# Nanobody variants against a Vibrio tRNA methyltransferase

The target was tRNA (adenine-N(6)-)-methyltransferase from Vibrio.

Target sequence, possibly a single domain of the protein: MQHQALIERIPQLLEPDGVASFILPKAEGEDFIVLAKQAGLFVGRYCQVQPTTEKPVHRLLFELHLSPCLPVETRLVIREQQGYSEAFCQLTRDFYLKMS

Starting nanobody, numbered sequentially along its chain: QVQLVESGGGLVQAGGSLRLSCAASERPLSDYAMGWFRQAPGKEREFVAAISSSGGIIDYADSVKGRFTISRDNNKNTISLQMNSLKPEDTAVYYCAAKDIRRAGDGSPYPDHWGQGTQVTVSS

The predicted pose of the binder on its target:
């Protein structure tokens, strides 16, 4: 499977203090994290992304580490009643540029 | 600043059980990801278990999977480590550790705050 092959290569691609960042659909991201943990990787930042406050989580943003870390869980709403949330704008400068 | 105090350590025979507790004060644990680390004499401090602020993400070191259970109790502002099927290799000082979730952007893998530690000794 594509995810399992990628996960097995992550330790070879990262320096000991390196971080791999991902954005995936919720269900796919959950499955990816299960496989990553089985491969000995650790979840760092883990963000559940909602399109709006009234809609369910549909994306996961997360970091995987080679070394143990504490899993810092957050939630991000992309749009509020007044437009894009400030948290989303700040986060996308770090994640999307790195992923695209 | 959050203050962390461990309790529940002691002497136990191999195969036995202990329950460690970590009480937090000054700040609610909802602001923190939490974990347990341990250090045996002459060894580096090592990871044991971690739990996210919501409890939705839990990780264990391979050496303790299936034997140890981390949990949190928001009403008591505590986390716990239930340790079953203890082995002499589990002998160490156990530390409660916290990472402030408001500092998630720093990317650091290290906890921000540590307790004083509690001794666990497992005899043969």
């Amino acid at each position: 499977m594509q995810h399992q092959a990628l996960i097995e290569r992550i330790p070879q691609l990262l320096e000991p203090d390196g971080v791999a960042s991902f954005i995936l659909p919720k269900a796919e991201g959950e499955d990816f994290i299960v496989l990553a943990k089985q491969a000995g990787l650790f979840v760092g930042r883990y963000c559940q992304v909602q399109p709006t406050t009234e809609k369910p989580v549909h994306r996961l943003l997360f970091e995987l580490h080679l070394s143990p870390c504490l899993p810092v869980e957050t939630r991000l709403v992309i749009r509020e009643q007044q437009g894009y949330s400030e948290a989303f704008c700040q986060l996308t400068r770090d994640f999307y540029l790195k992923m695209s | 600043q959050v203050q962390l105090v461990e309790s529940g350590g002691g002497l136990v025979q191999a195969g036995g059980s202990l329950r460690l507790s970590c009480a937090a004060s000054e700040r609610p644990l909802s602001d923190y990801a939490m974990g347990w680390f341990r250090q045996a004499p002459g060894k580096e401090r090592e990871f044991v278990a971690a739990i996210s602020s919501s409890g939705g993400i839990i990780d264990y070191a391979d050496s303790v999977k299936g034997r140890f259970t981390i949990s949190r109790d928001n009403n008591k502002n505590t986390i716990s480590l239930q340790m079953n099927s203890l082995k002499p290799e589990d002998t160490a000082v156990y530390y409660c550790a916290a990472k402030d979730i408001r500092r998630a952007g720093d990317g650091s893998p290290y906890p921000d705050h540590w307790g004083q530690g509690t001794q666990v000794t497992v005899s043969s």

Every structure here was modelled, and every verdict on binding is a prediction from those models, not a measurement.

1. The first variant combined G35F in CDR1 with A104Y and P109L in CDR3, and it ranked far lower than the starting design. Originally, G35 grazed target L70, A104 packed against target R45 and V72, and P109 rested on target C69. The variant could not be placed reliably, so its contacts are unknown. All three replacements added bulk, which suggests crowding, but none can be blamed individually. The starting design remained the baseline.

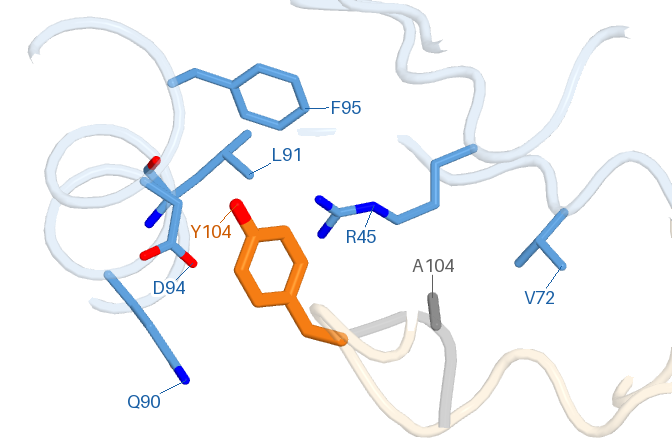
A104Y is laid onto the earlier pose near target R45, V72 and Q90, with the old side chain gray, the new one orange and target residues blue. These views use one predicted model apiece and draw its polar contacts as dashes; the description keeps to bonds found in a majority of the models.

2. A33T, alone in CDR1, was predicted to impair binding. The alanine's methyl group had fitted against target L70 and V72, hydrophobic residues lying where a loop runs into a strand. Threonine adds a branch and a hydroxyl, which may suit that surface less well, although no dependable pose emerged to show this. A33 was kept.

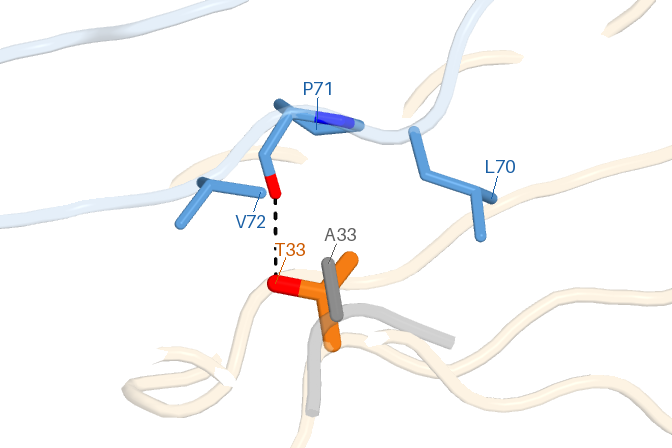
A33T is shown beside target L70, P71 and V72.

3. Pairing S52V with I57H in CDR2 gave a variant that ranked lower. In the baseline, S52 lay against target P71 and hydrogen-bonded to target E73, while I57 packed against target Y46 and P71. Valine has no hydroxyl for that bond, and histidine is more polar than isoleucine. Either could have mattered, but the new pose was too uncertain to tell, and both were dropped.

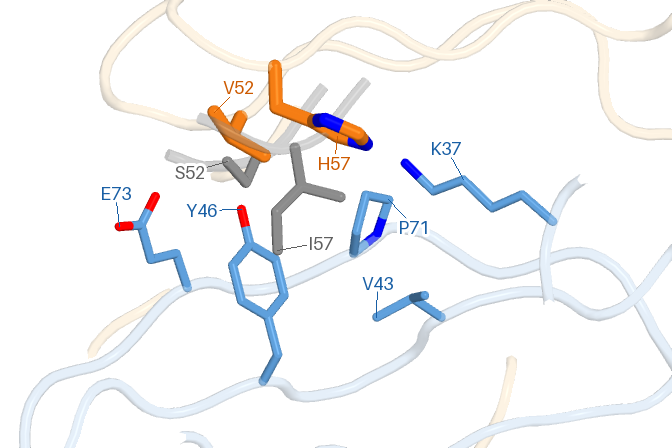
I57H and S52V appear with target Y46, P71 and E73.

4. The CDR2 replacement D59P left predicted binding about the same. Aspartate had formed a salt bridge with target K37, whereas proline packed against target P71. Elsewhere, binder A104 gained a backbone hydrogen bond to target R45 and lost contact with target V72. The gains and losses apparently balanced, and the baseline was unchanged.

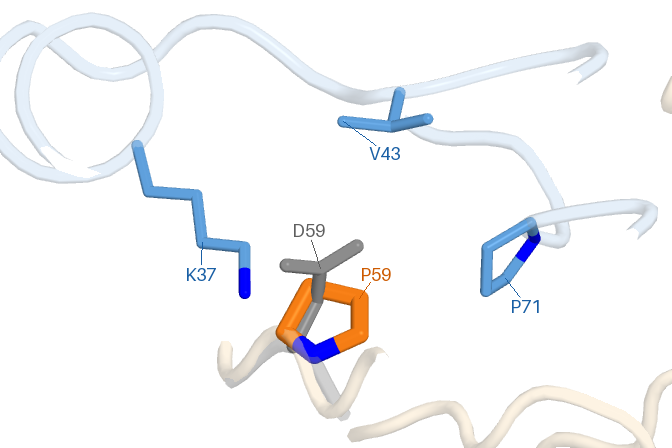
D59P is shown with target K37, V43 and P71.

5. Together, G56R in CDR2 and K99R in CDR3 were predicted to boost binding. G56 had hardly reached target E73, but R56 formed a salt bridge with it, packed against it and target Y46, and hydrogen-bonded to target Q48. Arginine's long stem and charged tip suit such a mix of aromatic, polar and acidic neighbours. R99 kept the lysine's contact with target L70 and added target V72, while binder A104 lost its packing against target R45 and V72. Neither replacement was tested alone, and both entered the baseline.

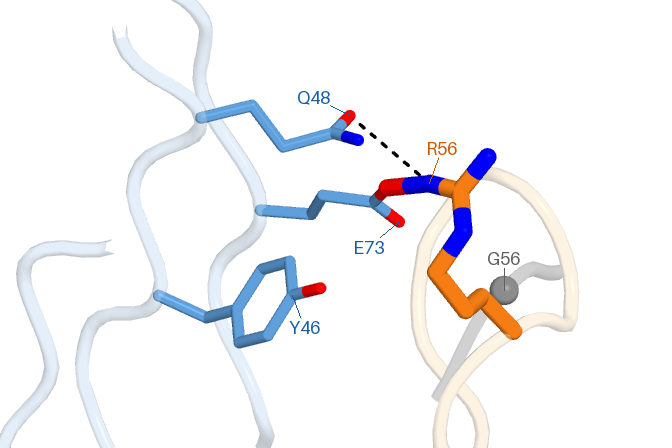
G56R is shown among target Y46, Q48 and E73.

6. With G35L in CDR1 and R99S in CDR3, the variant ranked far lower and was discarded. G35 had only brushed target L70, while R99 had lain across target L70 and V72. No trustworthy pose was obtained. Serine is probably too short to cover that hydrophobic surface, and leucine may have crowded the space at position 35, but their effects could not be separated.

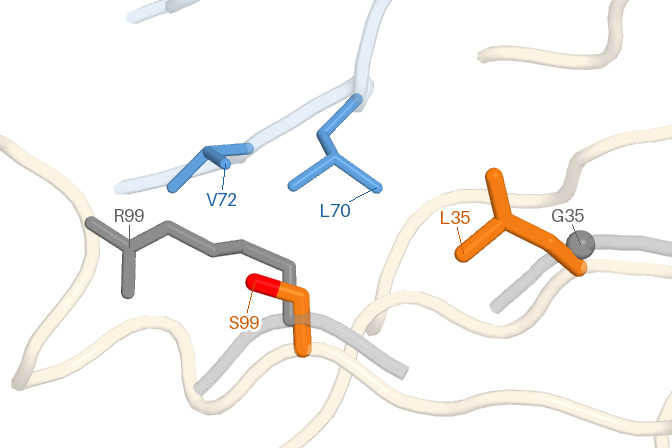
R99S and G35L appear beside target L70 and V72.

7. A variant carrying S52G and I57T in CDR2 and Y110R in CDR3 was predicted to diminish binding. G52 lost the serine's hydrogen bond to target E73 and most of its contact with target P71. T57 gave up target Y46 but hydrogen-bonded to E73, and R110 retained neither the tyrosine's bond to target H65 nor its packing against target C69. The CDR2 backbone gained bonds to E73, while binder R56 lost its salt bridge. The new hydrogen bonds seemingly did not repay the losses, and the baseline stood.

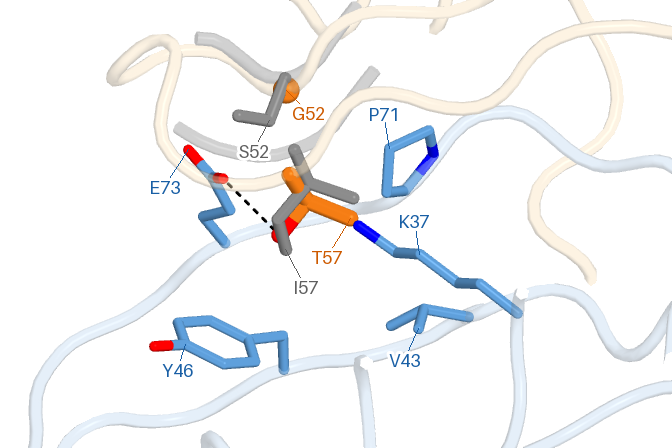
I57T and S52G are shown with target V43, Y46, P71 and E73.

8. P111F in CDR3 ranked about level with the baseline. Proline had packed against target L70, whereas phenylalanine found no consistent partner and the nanobody adopted a different pose. The similar rank therefore did not show that a large ring fitted the original arrangement. P111 stayed.

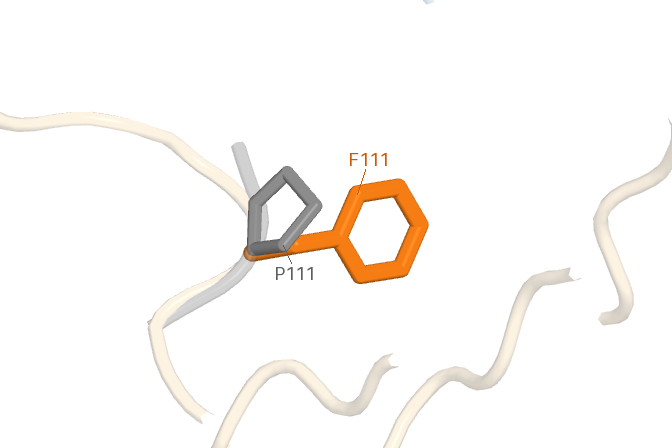
P111F is shown with the old binder laid onto the new pose and no target residue near enough to draw.

9. Predicted binding was essentially unchanged by I58F in CDR2. Both residues hydrogen-bonded to target K37 through their backbone, which may explain why the side chain mattered little. Neighbouring binder D59 lost its salt bridge to K37 without an evident net cost. The replacement was not adopted.

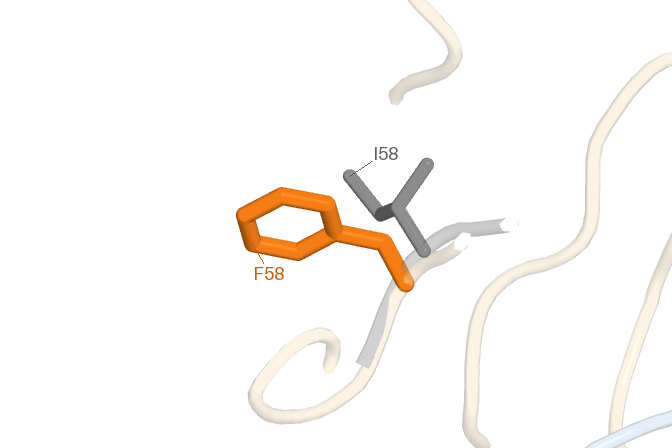
I58F is shown with no target residue within drawing distance.

10. D59Y in CDR2 was predicted to improve binding. Aspartate had paired with target K37 and touched target F42. Tyrosine packed against target K37, F42 and V43 and hydrogen-bonded to the backbone of target L41 and V43, although binder A50 lost contact with target P71. A ring that covers the strand and carries a hydroxyl for its backbone appeared more useful than the salt bridge, or than the limited packing proline had offered. Y59 joined the baseline.

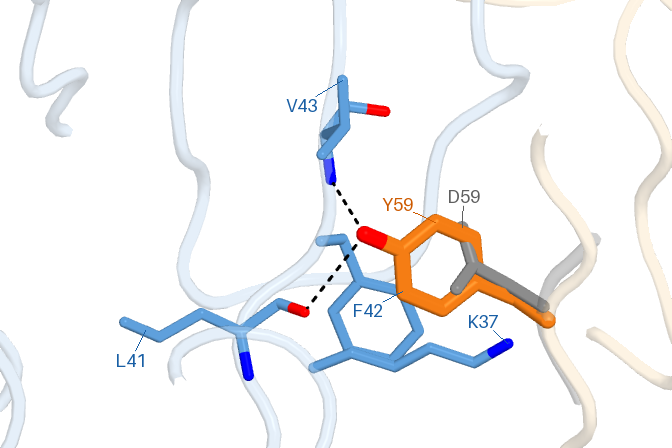
D59Y appears with target K37, L41, F42 and V43.

11. The variant with S53H in CDR2 ranked lower. Serine had made only glancing contact with target E73, while histidine packed against it and bonded to its backbone. However, binder R56 now lay near the like charge of target R75, and binder Y59 lost its bond to target L41 while gaining contact with target P71. The repulsion and the lost bond may have outweighed the local gain. S53 was retained.

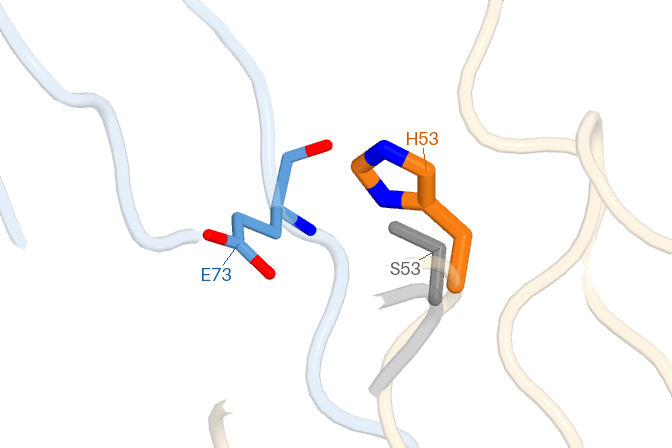
S53H is shown next to target E73.

12. Y110F in CDR3 made no appreciable difference to predicted binding. Phenylalanine rested against target C69 just as tyrosine had, suggesting that the ring supplied the contact and the hydroxyl added little in this baseline. Y110 was left in place.

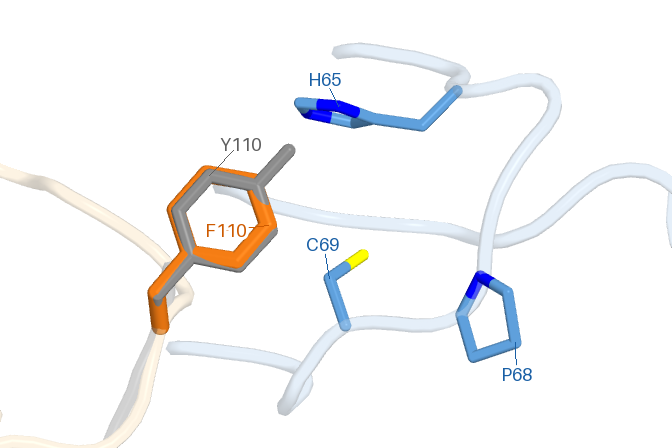
Y110F appears with target H65, P68 and C69.

13. Combining A50T and S52D in CDR2 was predicted to impair binding. T50 lost the alanine's contact with target L70. D52 packed against and bonded to target Y46, but it placed a negative charge near target E73, formerly the serine's hydrogen-bond partner. The pose shifted, taking binder A33 and F37 off L70, bringing binder F47 onto it, and pairing binder D31 with target R75. Charge repulsion was a plausible cause, though threonine's bulk may have contributed. Neither replacement was kept.

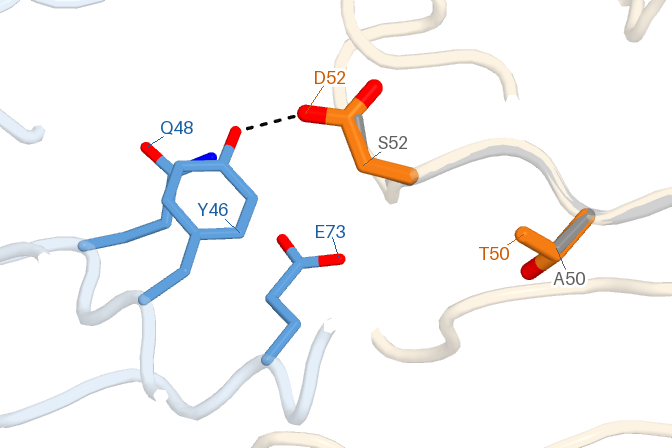
S52D and A50T are shown near target Y46, Q48 and E73, with the old binder laid onto the new pose.

14. With I57F in CDR2, the design ranked higher. Isoleucine had packed against target Y46 and P71, and phenylalanine held those contacts while also reaching target V43 and E73. Its broad ring probably covered this largely hydrophobic patch more fully. Binder Y59 traded target K37 for P71 and binder A104 reached target Q90, while binder F37 left target L70 and binder I58 lost its bond to K37. F57 was carried forward.

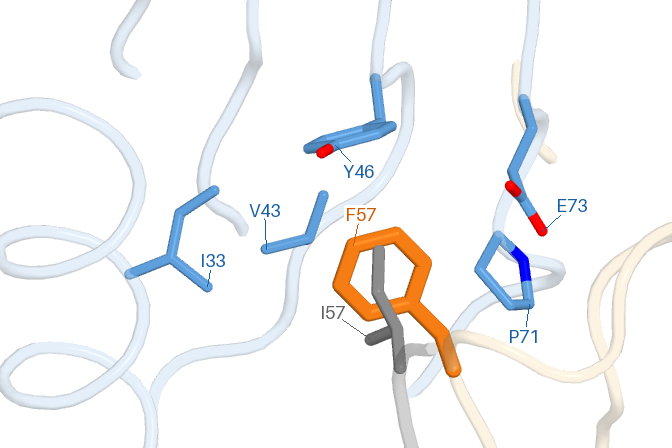
I57F is shown among target I33, V43, Y46, P71 and E73.

15. A33T in CDR1 together with Y59D in CDR2 was predicted to diminish binding greatly. T33 kept target L70 and exchanged target V72 for packing and a hydrogen bond at target P71. D59 regained the salt bridge to target K37 but lost the tyrosine's contact with P71 and its bond to the backbone of target V43. Earlier single replacements had favored alanine at 33 and tyrosine at 59, so both changes probably contributed. The baseline was retained.

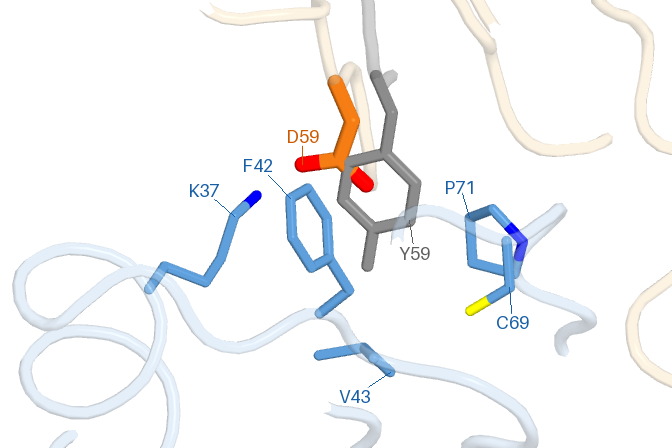
Y59D appears with target K37, F42, V43 and P71.

16. M34A in CDR1, with I101A and D106N in CDR3, was predicted to boost binding. Local contacts changed little: position 34 still skimmed target L70, A101 still packed against target V72, and N106 just reached target K98 where aspartate had lacked a regular partner. Elsewhere, binder A33 gained target P71, the backbone of binder S53 bonded to target E73, and binder R99 bonded to the backbone of target G44. Some packing against target E73 and Q90 was lost. Smaller side chains may have let the loops settle, but the contacts did not single out a cause. All three entered the baseline.

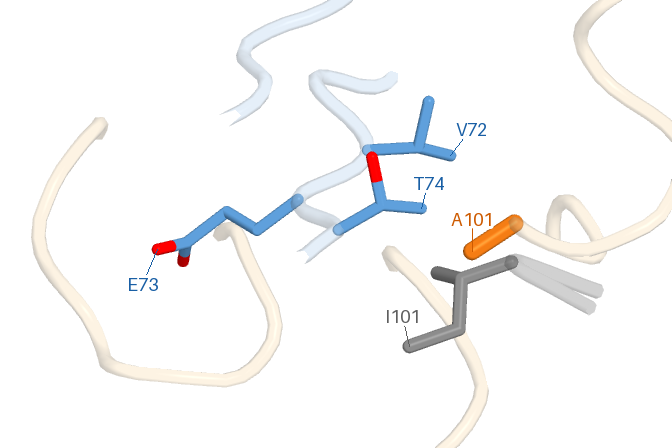
I101A is shown beside target V72, E73 and T74.

17. The combination of S53N and R56L in CDR2 with D100T in CDR3 ranked about the same. N53 added packing and a hydrogen bond at target E73, while L56 kept target Y46 but lost the salt bridge to E73. Position 100 remained at the fringe of target V72. Target R45 gained a bond to the backbone of binder R103 but lay near the like charge of binder R99. The salt bridge thus seemed dispensable in this combination, perhaps through compensation by N53. The baseline did not change.

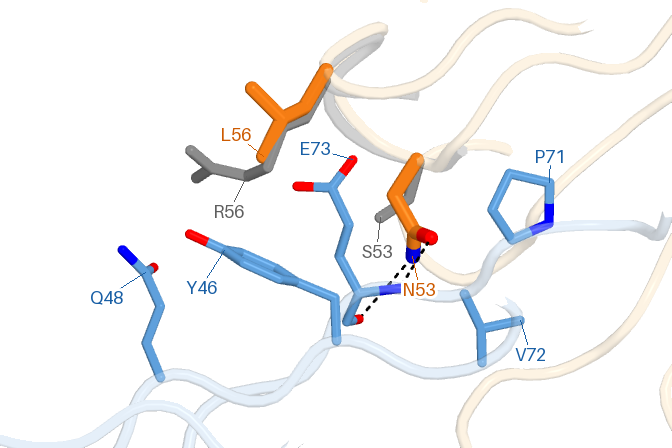
R56L and S53N appear with target Y46, Q48 and E73.

18. On its own, G35I in CDR1 was predicted to impair binding. Isoleucine packed against target L70, which glycine had scarcely reached, but binder A50 lost L70, binder A33 lost target P71, and binder S53 lost its backbone bond to target E73. Filling the apparent gap seemed to displace other contacts, consistent with the earlier variants containing F35 or L35. G35 was kept.

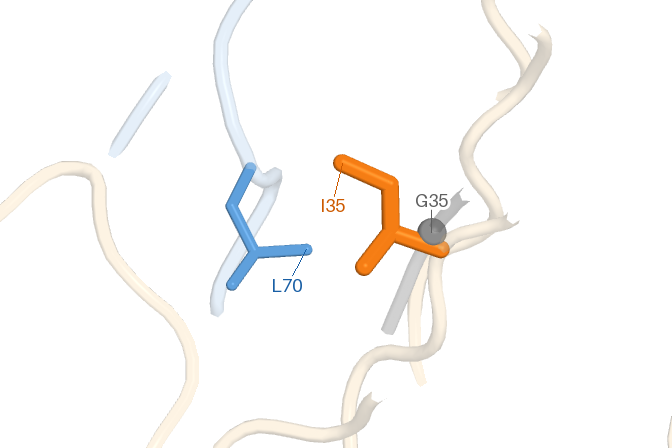
G35I is shown next to target L70.

The best design was variant 16, which carried M34A, G56R, I57F, D59Y, K99R, I101A and D106N. It ranked far higher than the starting nanobody, and its interface was modelled with confidence.

Final sequence: QVQLVESGGGLVQAGGSLRLSCAASERPLSDYAAGWFRQAPGKEREFVAAISSSGRFIYYADSVKGRFTISRDNNKNTISLQMNSLKPEDTAVYYCAARDARRAGNGSPYPDHWGQGTQVTVSS

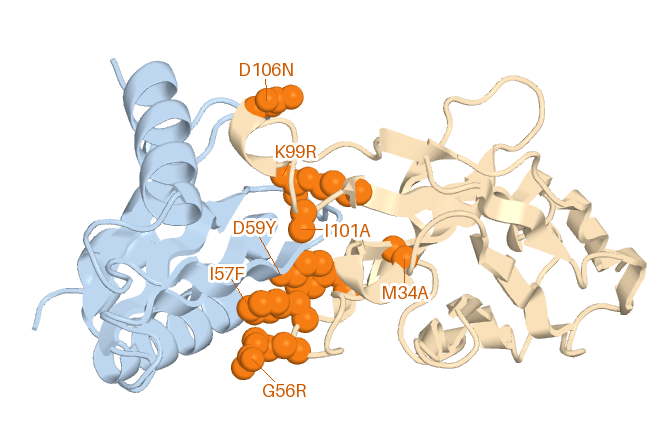
The whole final complex is shown with the target pale blue, the binder pale orange and the side chains that differ from the start as orange spheres.

The predictions favor a binder that covers target L70, P71 and V72 and extends onto the strand bearing target F42, V43 and Y46. The clearest gains came from aromatic residues in CDR2: phenylalanine at 57 for broad packing, and tyrosine at 59 for packing plus a hydrogen bond to the target backbone. Target E73 was well served by small hydroxyl-bearing residues, the serines at binder positions 52 to 54. Arginines at binder positions 56 and 99 were favored as a pair, although the charge at 56 proved replaceable in one combination.

Around target L70 and V72, the favored design used compact residues, namely binder A33, G35, A50, A101 and P111, alongside the long R99. A101 was supported only in company with A34 and N106. The predictions argue against bulk at binder position 35, threonine at 33, histidine at 53 and a return to aspartate at 59. They also caution against replacing binder S52, particularly with an acid facing target E73, though that position was never changed alone. A new contact was no guarantee of better predicted binding when it came at the expense of neighbouring ones.